Shaping a nanobody against an HPt domain-containing protein

An aspartate on one of the target's helices stood out at this site, with an arginine, a serine and an isoleucine from our nanobody's CDR1 loop gathered around it. The target was an HPt domain-containing protein from Myxococcota, or possibly one domain of it: MSRERFIELMTPALIRFGQDLKSLLRIVEDPEIDDQSRVAAAGALMHVISSPGAIPGVRGVLRYLGDALVIRLVLRDVRKRSPQGFRKHLEESPEMLDPLSEELEAMRAYLGDRVDVLEKAVTKFPTLNHQGHQAAACVDNPESSTWLYDAVHEALIDEIDFDEEDVVRELKQIDQILAPLDSRVSR

The starting nanobody was: QVQLQESGGGLVQPGGSLRLSCAASGRTISIYPMGWFRQAPGKGREFVASIYGSFDITDYTDSVKGRFTISRDNAKNTMYLQMNNLKPEDTATYYCARNDGSPFDNGPESYNHWGQGTQVTVSS

Co-folded model of the target and the binder:
Amino acid sequence: MSRERFIELMTPALIRFGQDLKSLLRIVEDPEIDDQSRVAAAGALMHVISSPGAIPGVRGVLRYLGDALVIRLVLRDVRKRSPQGFRKHLEESPEMLDPLSEELEAMRAYLGDRVDVLEKAVTKFPTLNHQGHQAAACVDNPESSTWLYDAVHEALIDEIDFDEEDVVRELKQIDQILAPLDSRVSR
Amino acid sequence: QVQLQESGGGLVQPGGSLRLSCAASGRTISIYPMGWFRQAPGKGREFVASIYGSFDITDYTDSVKGRFTISRDNAKNTMYLQMNNLKPEDTATYYCARNDGSPFDNGPESYNHWGQGTQVTVSS
């Protein structure tokens, strides 16, 4: 039940992953969103383009599943801190933001306390640095904000290319994420 | 140009309290990781406390845990250090600092913008 519901919600989320990155970039660029939420969104984008993923040891589509999950945690926090600004973005991208509450519920139901590993990773996003650009600077410094825009778009062209058949096939193996997450929670 | 200005230092008896403030230009306090450092005469700058992230993740050097509290008011672009139960060994010049280097850690090398400092003297 929880596994099947999680796969049901994550399948379209992964198929639209590139659109989620663009939506997050619009949040970074929106001065009506609070500064701390904009920095967290920039950190999430930097995490996607610079690291092996939020779930250690997984590859392929499942690696990007970890990224999709931490993005949802950031979006939850943006919604909490800047609800009016979030509503504007929801009206512009309803397919990507409308399911957020259901996705968060399904994530908690399937992963349980393992979500805490992802929550902890999200707390570090404001401190991320890649190629001389700090997440905080991506909100404040035009050189870093331009770099982030270009880096996200380059990743969308060169590295992030999912089709539905690959997503469906890989998510049949979704339980592979549980052991890596367990290794970070407590042993 | 980032400008940081500390205030609130002074002379206090052991067991007393002080609250330091760091006023910043722009939106520095709300965007960047921030820290407090201190320097006693003849010593290097020592990490005291740091604050960052959407929900104000904090860290402290062991000698001040439970006595000092770092906080910030993003609307006023101001960071604070509440110092309680002060001891003679807390005597130092206190600096606020902004981290915009890599990697983030509590070493002074990770901070590239500094205030001019405010003196705290704990003496009987």

Numbering runs sequentially along each chain, rather than by an antibody scheme. Every structure and outcome here was computed, and none was measured. At the start, CDR1 spanned the target's Asp35 and Asp140, CDR2 reached toward its Gln36, Arg81 and Thr127, and CDR3 met its Thr127 and Gln134. Each mutant was compared with the best design so far, which I'll call the reference.

The interaction made by F55I+S102N gained predicted strength over the start. In CDR2, Phe55 had rested against the target's Asp77 and Arg81, whereas Ile55 lay on its Pro126, plausibly a better partner for a hydrocarbon. In CDR3, Asn102 just grazed the target's Asn129, where serine had made no lasting contact. Neither mutation was tested alone, and both entered the reference.

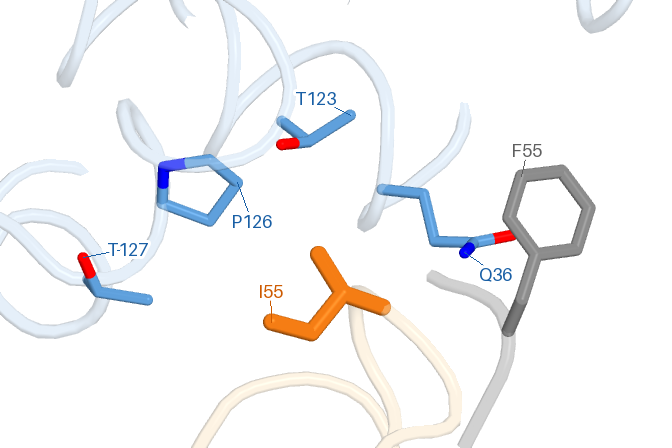
F55I, with the old binder laid onto the new pose, shows the old side chain in gray, the new in orange, and target residues Gln36, Thr123, Pro126 and Thr127 in blue. Each close-up shows one of several predicted models, with close polar atoms joined by dashes; the discussion ignores those that don't recur across predictions.

With S30H+I31H present, the binder's hold was predicted to loosen sharply. In CDR1, Ser30 had hydrogen-bonded to the target's Asp35, and Ile31 had nestled among its Asp35, Ala136 and Val139. The mutant could not be placed reliably, so crowding by the polar rings is only an inference.

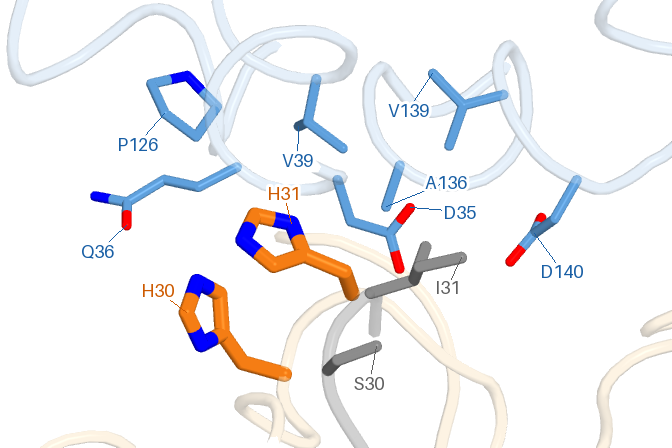
S30H+I31H is shown near target residues Asp35, Ala136 and Val139.

For N99F+F104L, the computed binding verdict was strongly unfavorable. In CDR3, Asn99 had hydrogen-bonded to the target's Gln134 through backbone and side chain, while Phe104 leaned on its Thr127. No trustworthy complex emerged. Phenylalanine cannot reproduce an amide's hydrogen bonding, but either mutation could have contributed.

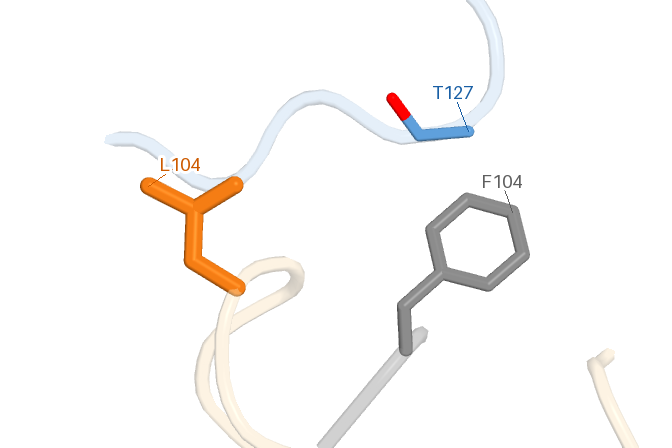
F104L is laid onto the earlier pose beside the target's Thr127.

The S30K+I31Y+S54Y mutant lost much of the reference's predicted strength. It enlarged both CDR1 residues beside the target's Asp35, along with Ser54 in CDR2, which had skimmed the target's Gln36 and Val39. Lysine near an aspartate might seem attractive, but the combined bulk may not have fitted, and the binder's position was left uncertain.

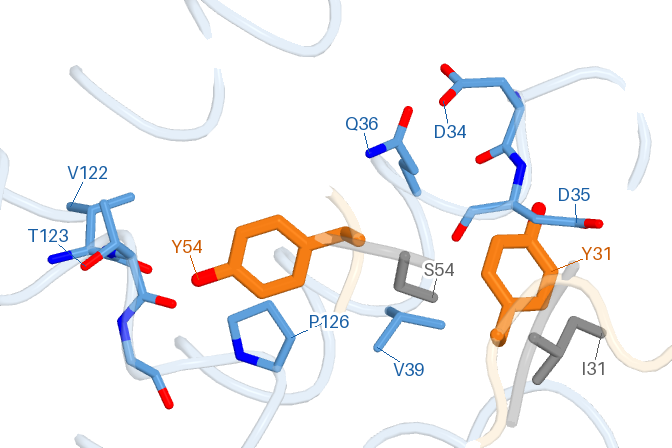
I31Y+S54Y is laid onto the earlier pose near target residues Asp35, Gln36 and Val39.

With I31V+N99H, the modelled hold loosened. The binder's Val31 still met the target's Asp35 and Ala136 but traded Val139 for Val39. The binder's His99 kept only the backbone bond to the target's Gln134, and nearby Gly101 lost its backbone bonds to the target's Asn129 and Gln134. New contacts from CDR2 and the framework apparently did not make up for this.

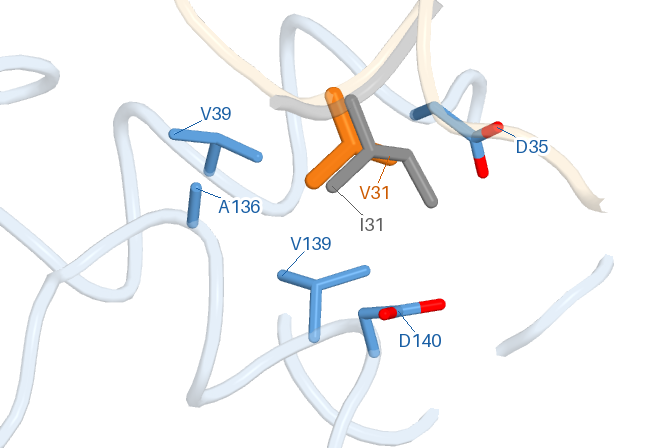
I31V is shown among target residues Asp35, Val39, Ala136 and Val139.

Looking at Y52L+S54G+I55F, the predicted verdict was heavily unfavorable. In CDR2, Tyr52 had lain across the target's Pro126 and Thr127 and hydrogen-bonded to that proline's backbone. Leucine lacked the hydroxyl, glycine may have slackened the loop, and phenylalanine replaced the isoleucine on the same proline. Without a dependable structure, these effects could not be separated.

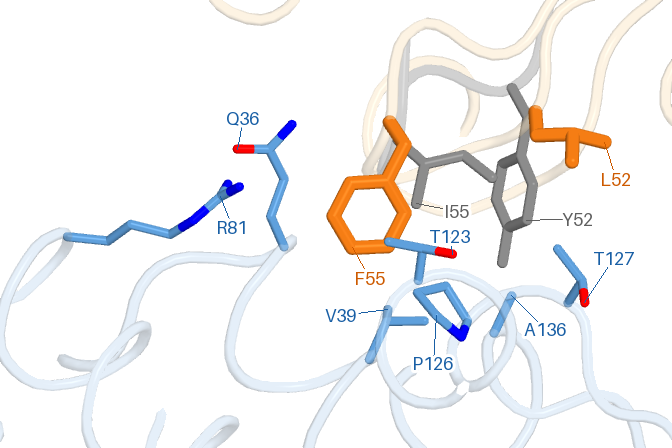
Y52L+I55F is shown with target residues Arg81, Pro126 and Thr127.

The interaction made by R27I+Y52Q was predicted to be far weaker. Arg27 in CDR1 had formed a salt bridge with the target's Asp35, though close to its like-charged Arg38. Isoleucine removed both attraction and repulsion, while glutamine took away the ring of the binder's Tyr52. The new contacts could not be established.

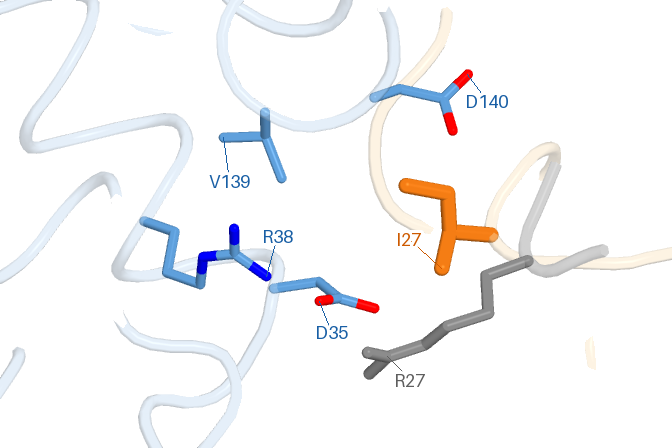
R27I is shown near target residues Asp35 and Arg38.

Once Y32M+F104L was present, the expected hold loosened greatly. Tyr32 in CDR1 had covered the target's Ala136, Ala137 and Asp140, hydrogen-bonding to the aspartate. Small alanines plausibly leave room for a ring to lie against the helix, and methionine offered neither ring nor hydroxyl. The binder's Phe104 changed too, and no convincing arrangement was found.

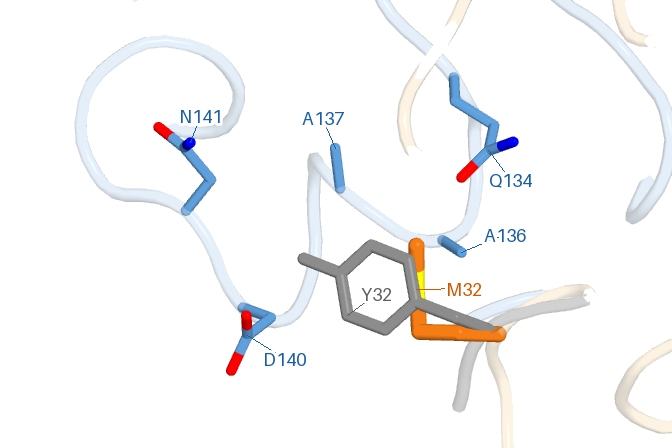
Y32M is laid onto the earlier pose by target residues Ala136, Ala137 and Asp140.

For Y32V+S54G, the computed verdict was strongly unfavorable, again with no reliable placement. Valine could not supply the tyrosine's hydrogen bond to the target's Asp140, and glycine removed a serine that made only light contact. Losing the binder's Tyr32 alongside a different mutation strengthened the suspicion that it mattered.

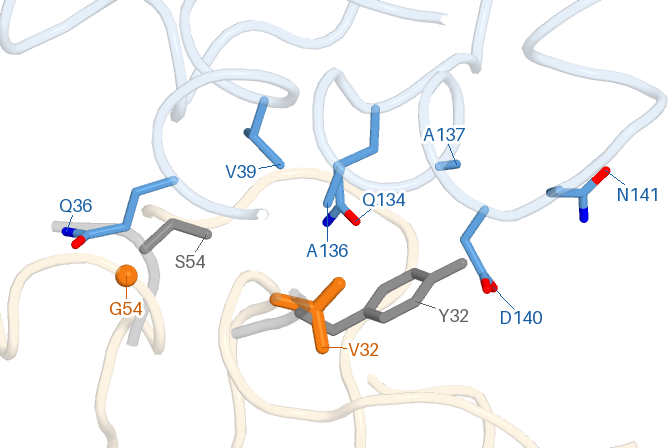
Y32V+S54G is laid onto the earlier pose near target residues Gln36, Val39, Ala136 and Asp140.

The Y52T+I55Y+P103A mutant roughly kept the reference's predicted strength. The binder's Thr52 touched only the target's Thr127, and Ala103 in CDR3 gave up proline's contact with that residue. However, the binder's Tyr55 spread over the target's Ala40, Asp77, Val122, Thr123 and Pro126, hydrogen-bonding to the aspartate, while neighboring Ser54 gained bonds to the target's Gln36 and Arg81. Gains seemingly balanced losses, and the reference stayed.

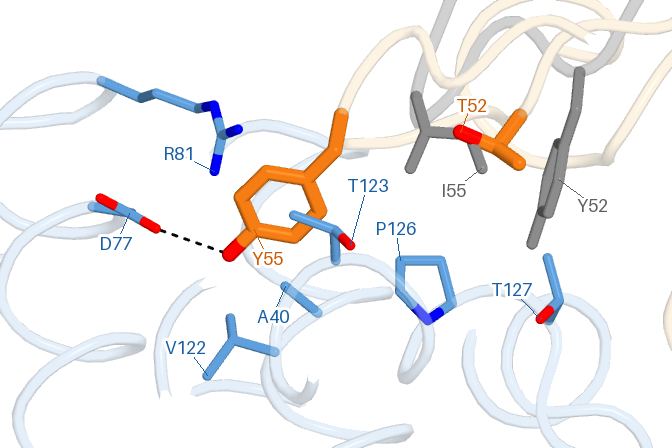
Y52T+I55Y is shown with target residues Ala40, Asp77, Pro126 and Thr127.

With P33M+Y52L, the hold was predicted to loosen. Pro33 in CDR1 had touched the target's Gln134, but methionine found no steady partner. The binder's Leu52 still reached the target's Thr127 but lost both the packing and the hydrogen bond at its Pro126, this time with little gained in return.

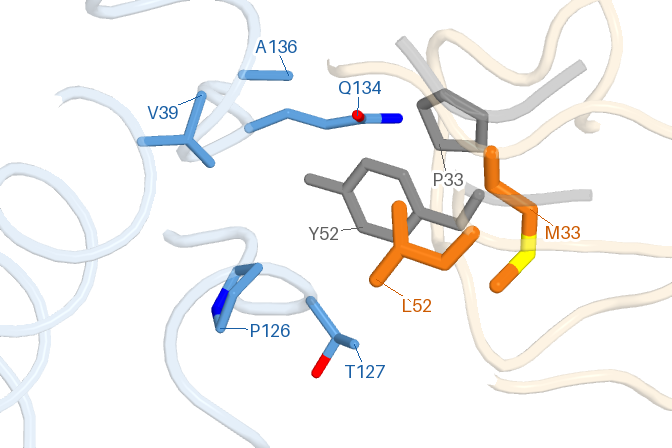
P33M+Y52L is shown beside target residues Pro126, Thr127 and Gln134.

Looking at G53S+S54A, the modelled binding verdict was favorable. In CDR2, Ser53 brushed the target's Gln36 much as glycine had. Ala54 turned serine's glancing contacts into a backbone hydrogen bond with the target's Gln36 and packing against its Val39. A small methyl group plausibly suited that nonpolar neighbor, though the mutations were only tested together. Both joined the reference.

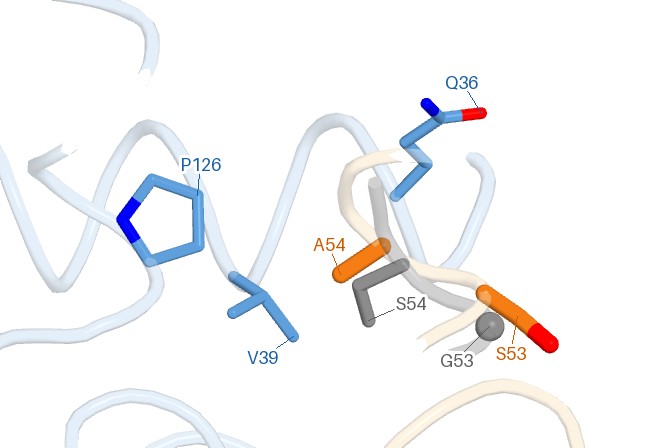
G53S+S54A is shown with target residues Gln36, Val39 and Pro126.

The interaction made by P33E+F104G+N112G gained predicted strength, and this mutant became the reference. None of the new residues touched the target steadily. The binder lost Pro33's by now faint contact with the target's Gln134, and Phe104's with its Thr127, while Asn112 in CDR3 had none to lose. Elsewhere, the target's Gln134 gained the binder's Tyr32 as a neighbor and switched its backbone partner from Gly101 to Asp100, and the binder's Ala54 reached the target's Pro126. The loops may have resettled, but the contacts did not clearly explain the gain.

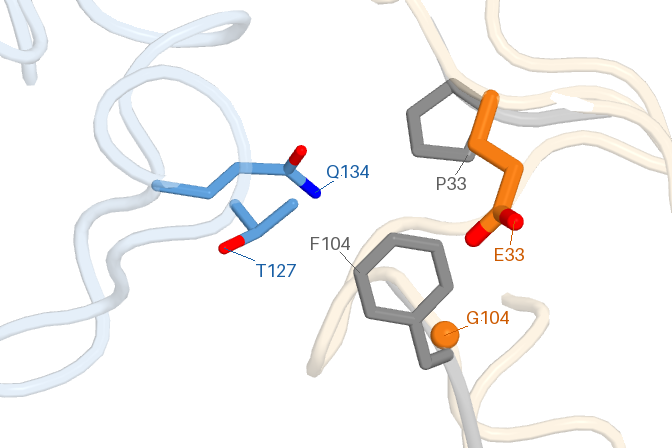
P33E+F104G is shown near target residues Thr127 and Gln134.

With Y32Q+G101Q, the computed hold weakened drastically, leaving no credible complex. The binder gave up the ring that lay between the target's Gln134 and Asp140. It also added a side chain at Gly101, whose backbone had bonded to the target's Asn129, perhaps straining CDR3.

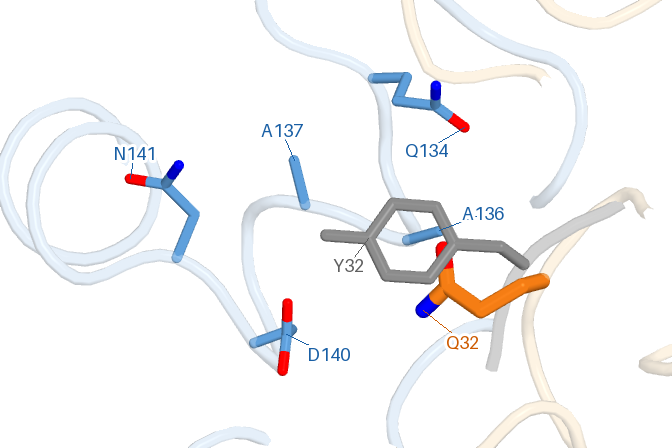
Y32Q is laid onto the earlier pose by target residues Gln134, Ala136, Ala137 and Asp140.

For Y52L+P103G, the predicted verdict was strongly unfavorable. Leucine again removed the hydroxyl that bonded to the target's Pro126, and glycine replaced a proline resting on the target's Thr127 and Gln134. The mutant's placement was unresolved, but weakening CDR2 and CDR3 at the same patch may have compounded the cost.

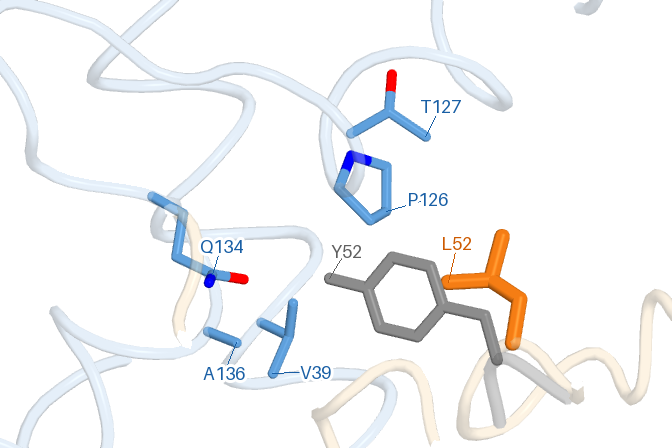
Y52L is laid onto the earlier pose beside target residues Pro126 and Thr127.

The best design overall carried P33E+G53S+S54A+F55I+S102N+F104G+N112G. It was predicted to bind far better than the start, with moderate confidence in its modelled interface. Its sequence was: QVQLQESGGGLVQPGGSLRLSCAASGRTISIYEMGWFRQAPGKGREFVASIYSAIDITDYTDSVKGRFTISRDNAKNTMYLQMNNLKPEDTATYYCARNDGNPGDNGPESYGHWGQGTQVTVSS

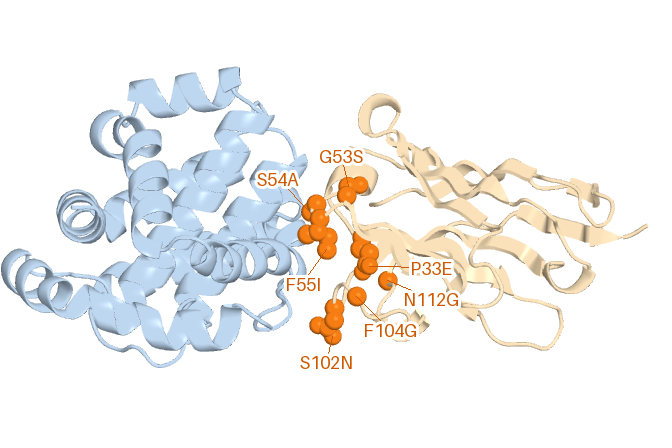
The final complex shows the target in pale blue, the binder in pale orange, and side chains that differ from the start as orange spheres.

So what did this target want? In CDR1, the predictions favored charged Arg27 and small, polar Ser30 facing the target's Asp35, branched Ile31 against its Ala136 and Val139, and Tyr32 lying along the helix to bond with its Asp140. That aspartate also formed a salt bridge with the binder's Arg98. In CDR2, they favored Tyr52 on the target's Pro126 and Thr127, with small Ala54 and nonpolar Ile55 alongside. In CDR3, they favored backbone hydrogen bonds from Asn99, Asp100 and Gly101 to the target's loop at Asn129 and Gln134, with Pro103 packed nearby and no need for a ring at binder position 104.

The predictions disfavored mutants that put bulk at binder positions 30 and 31, rings at 99 or glycine at 54, or that replaced Tyr32. Losing Tyr52 was tolerated only in the mutant where Tyr55 made broad new contacts. Because mutations always came in groups, each of these preferences remains an inference.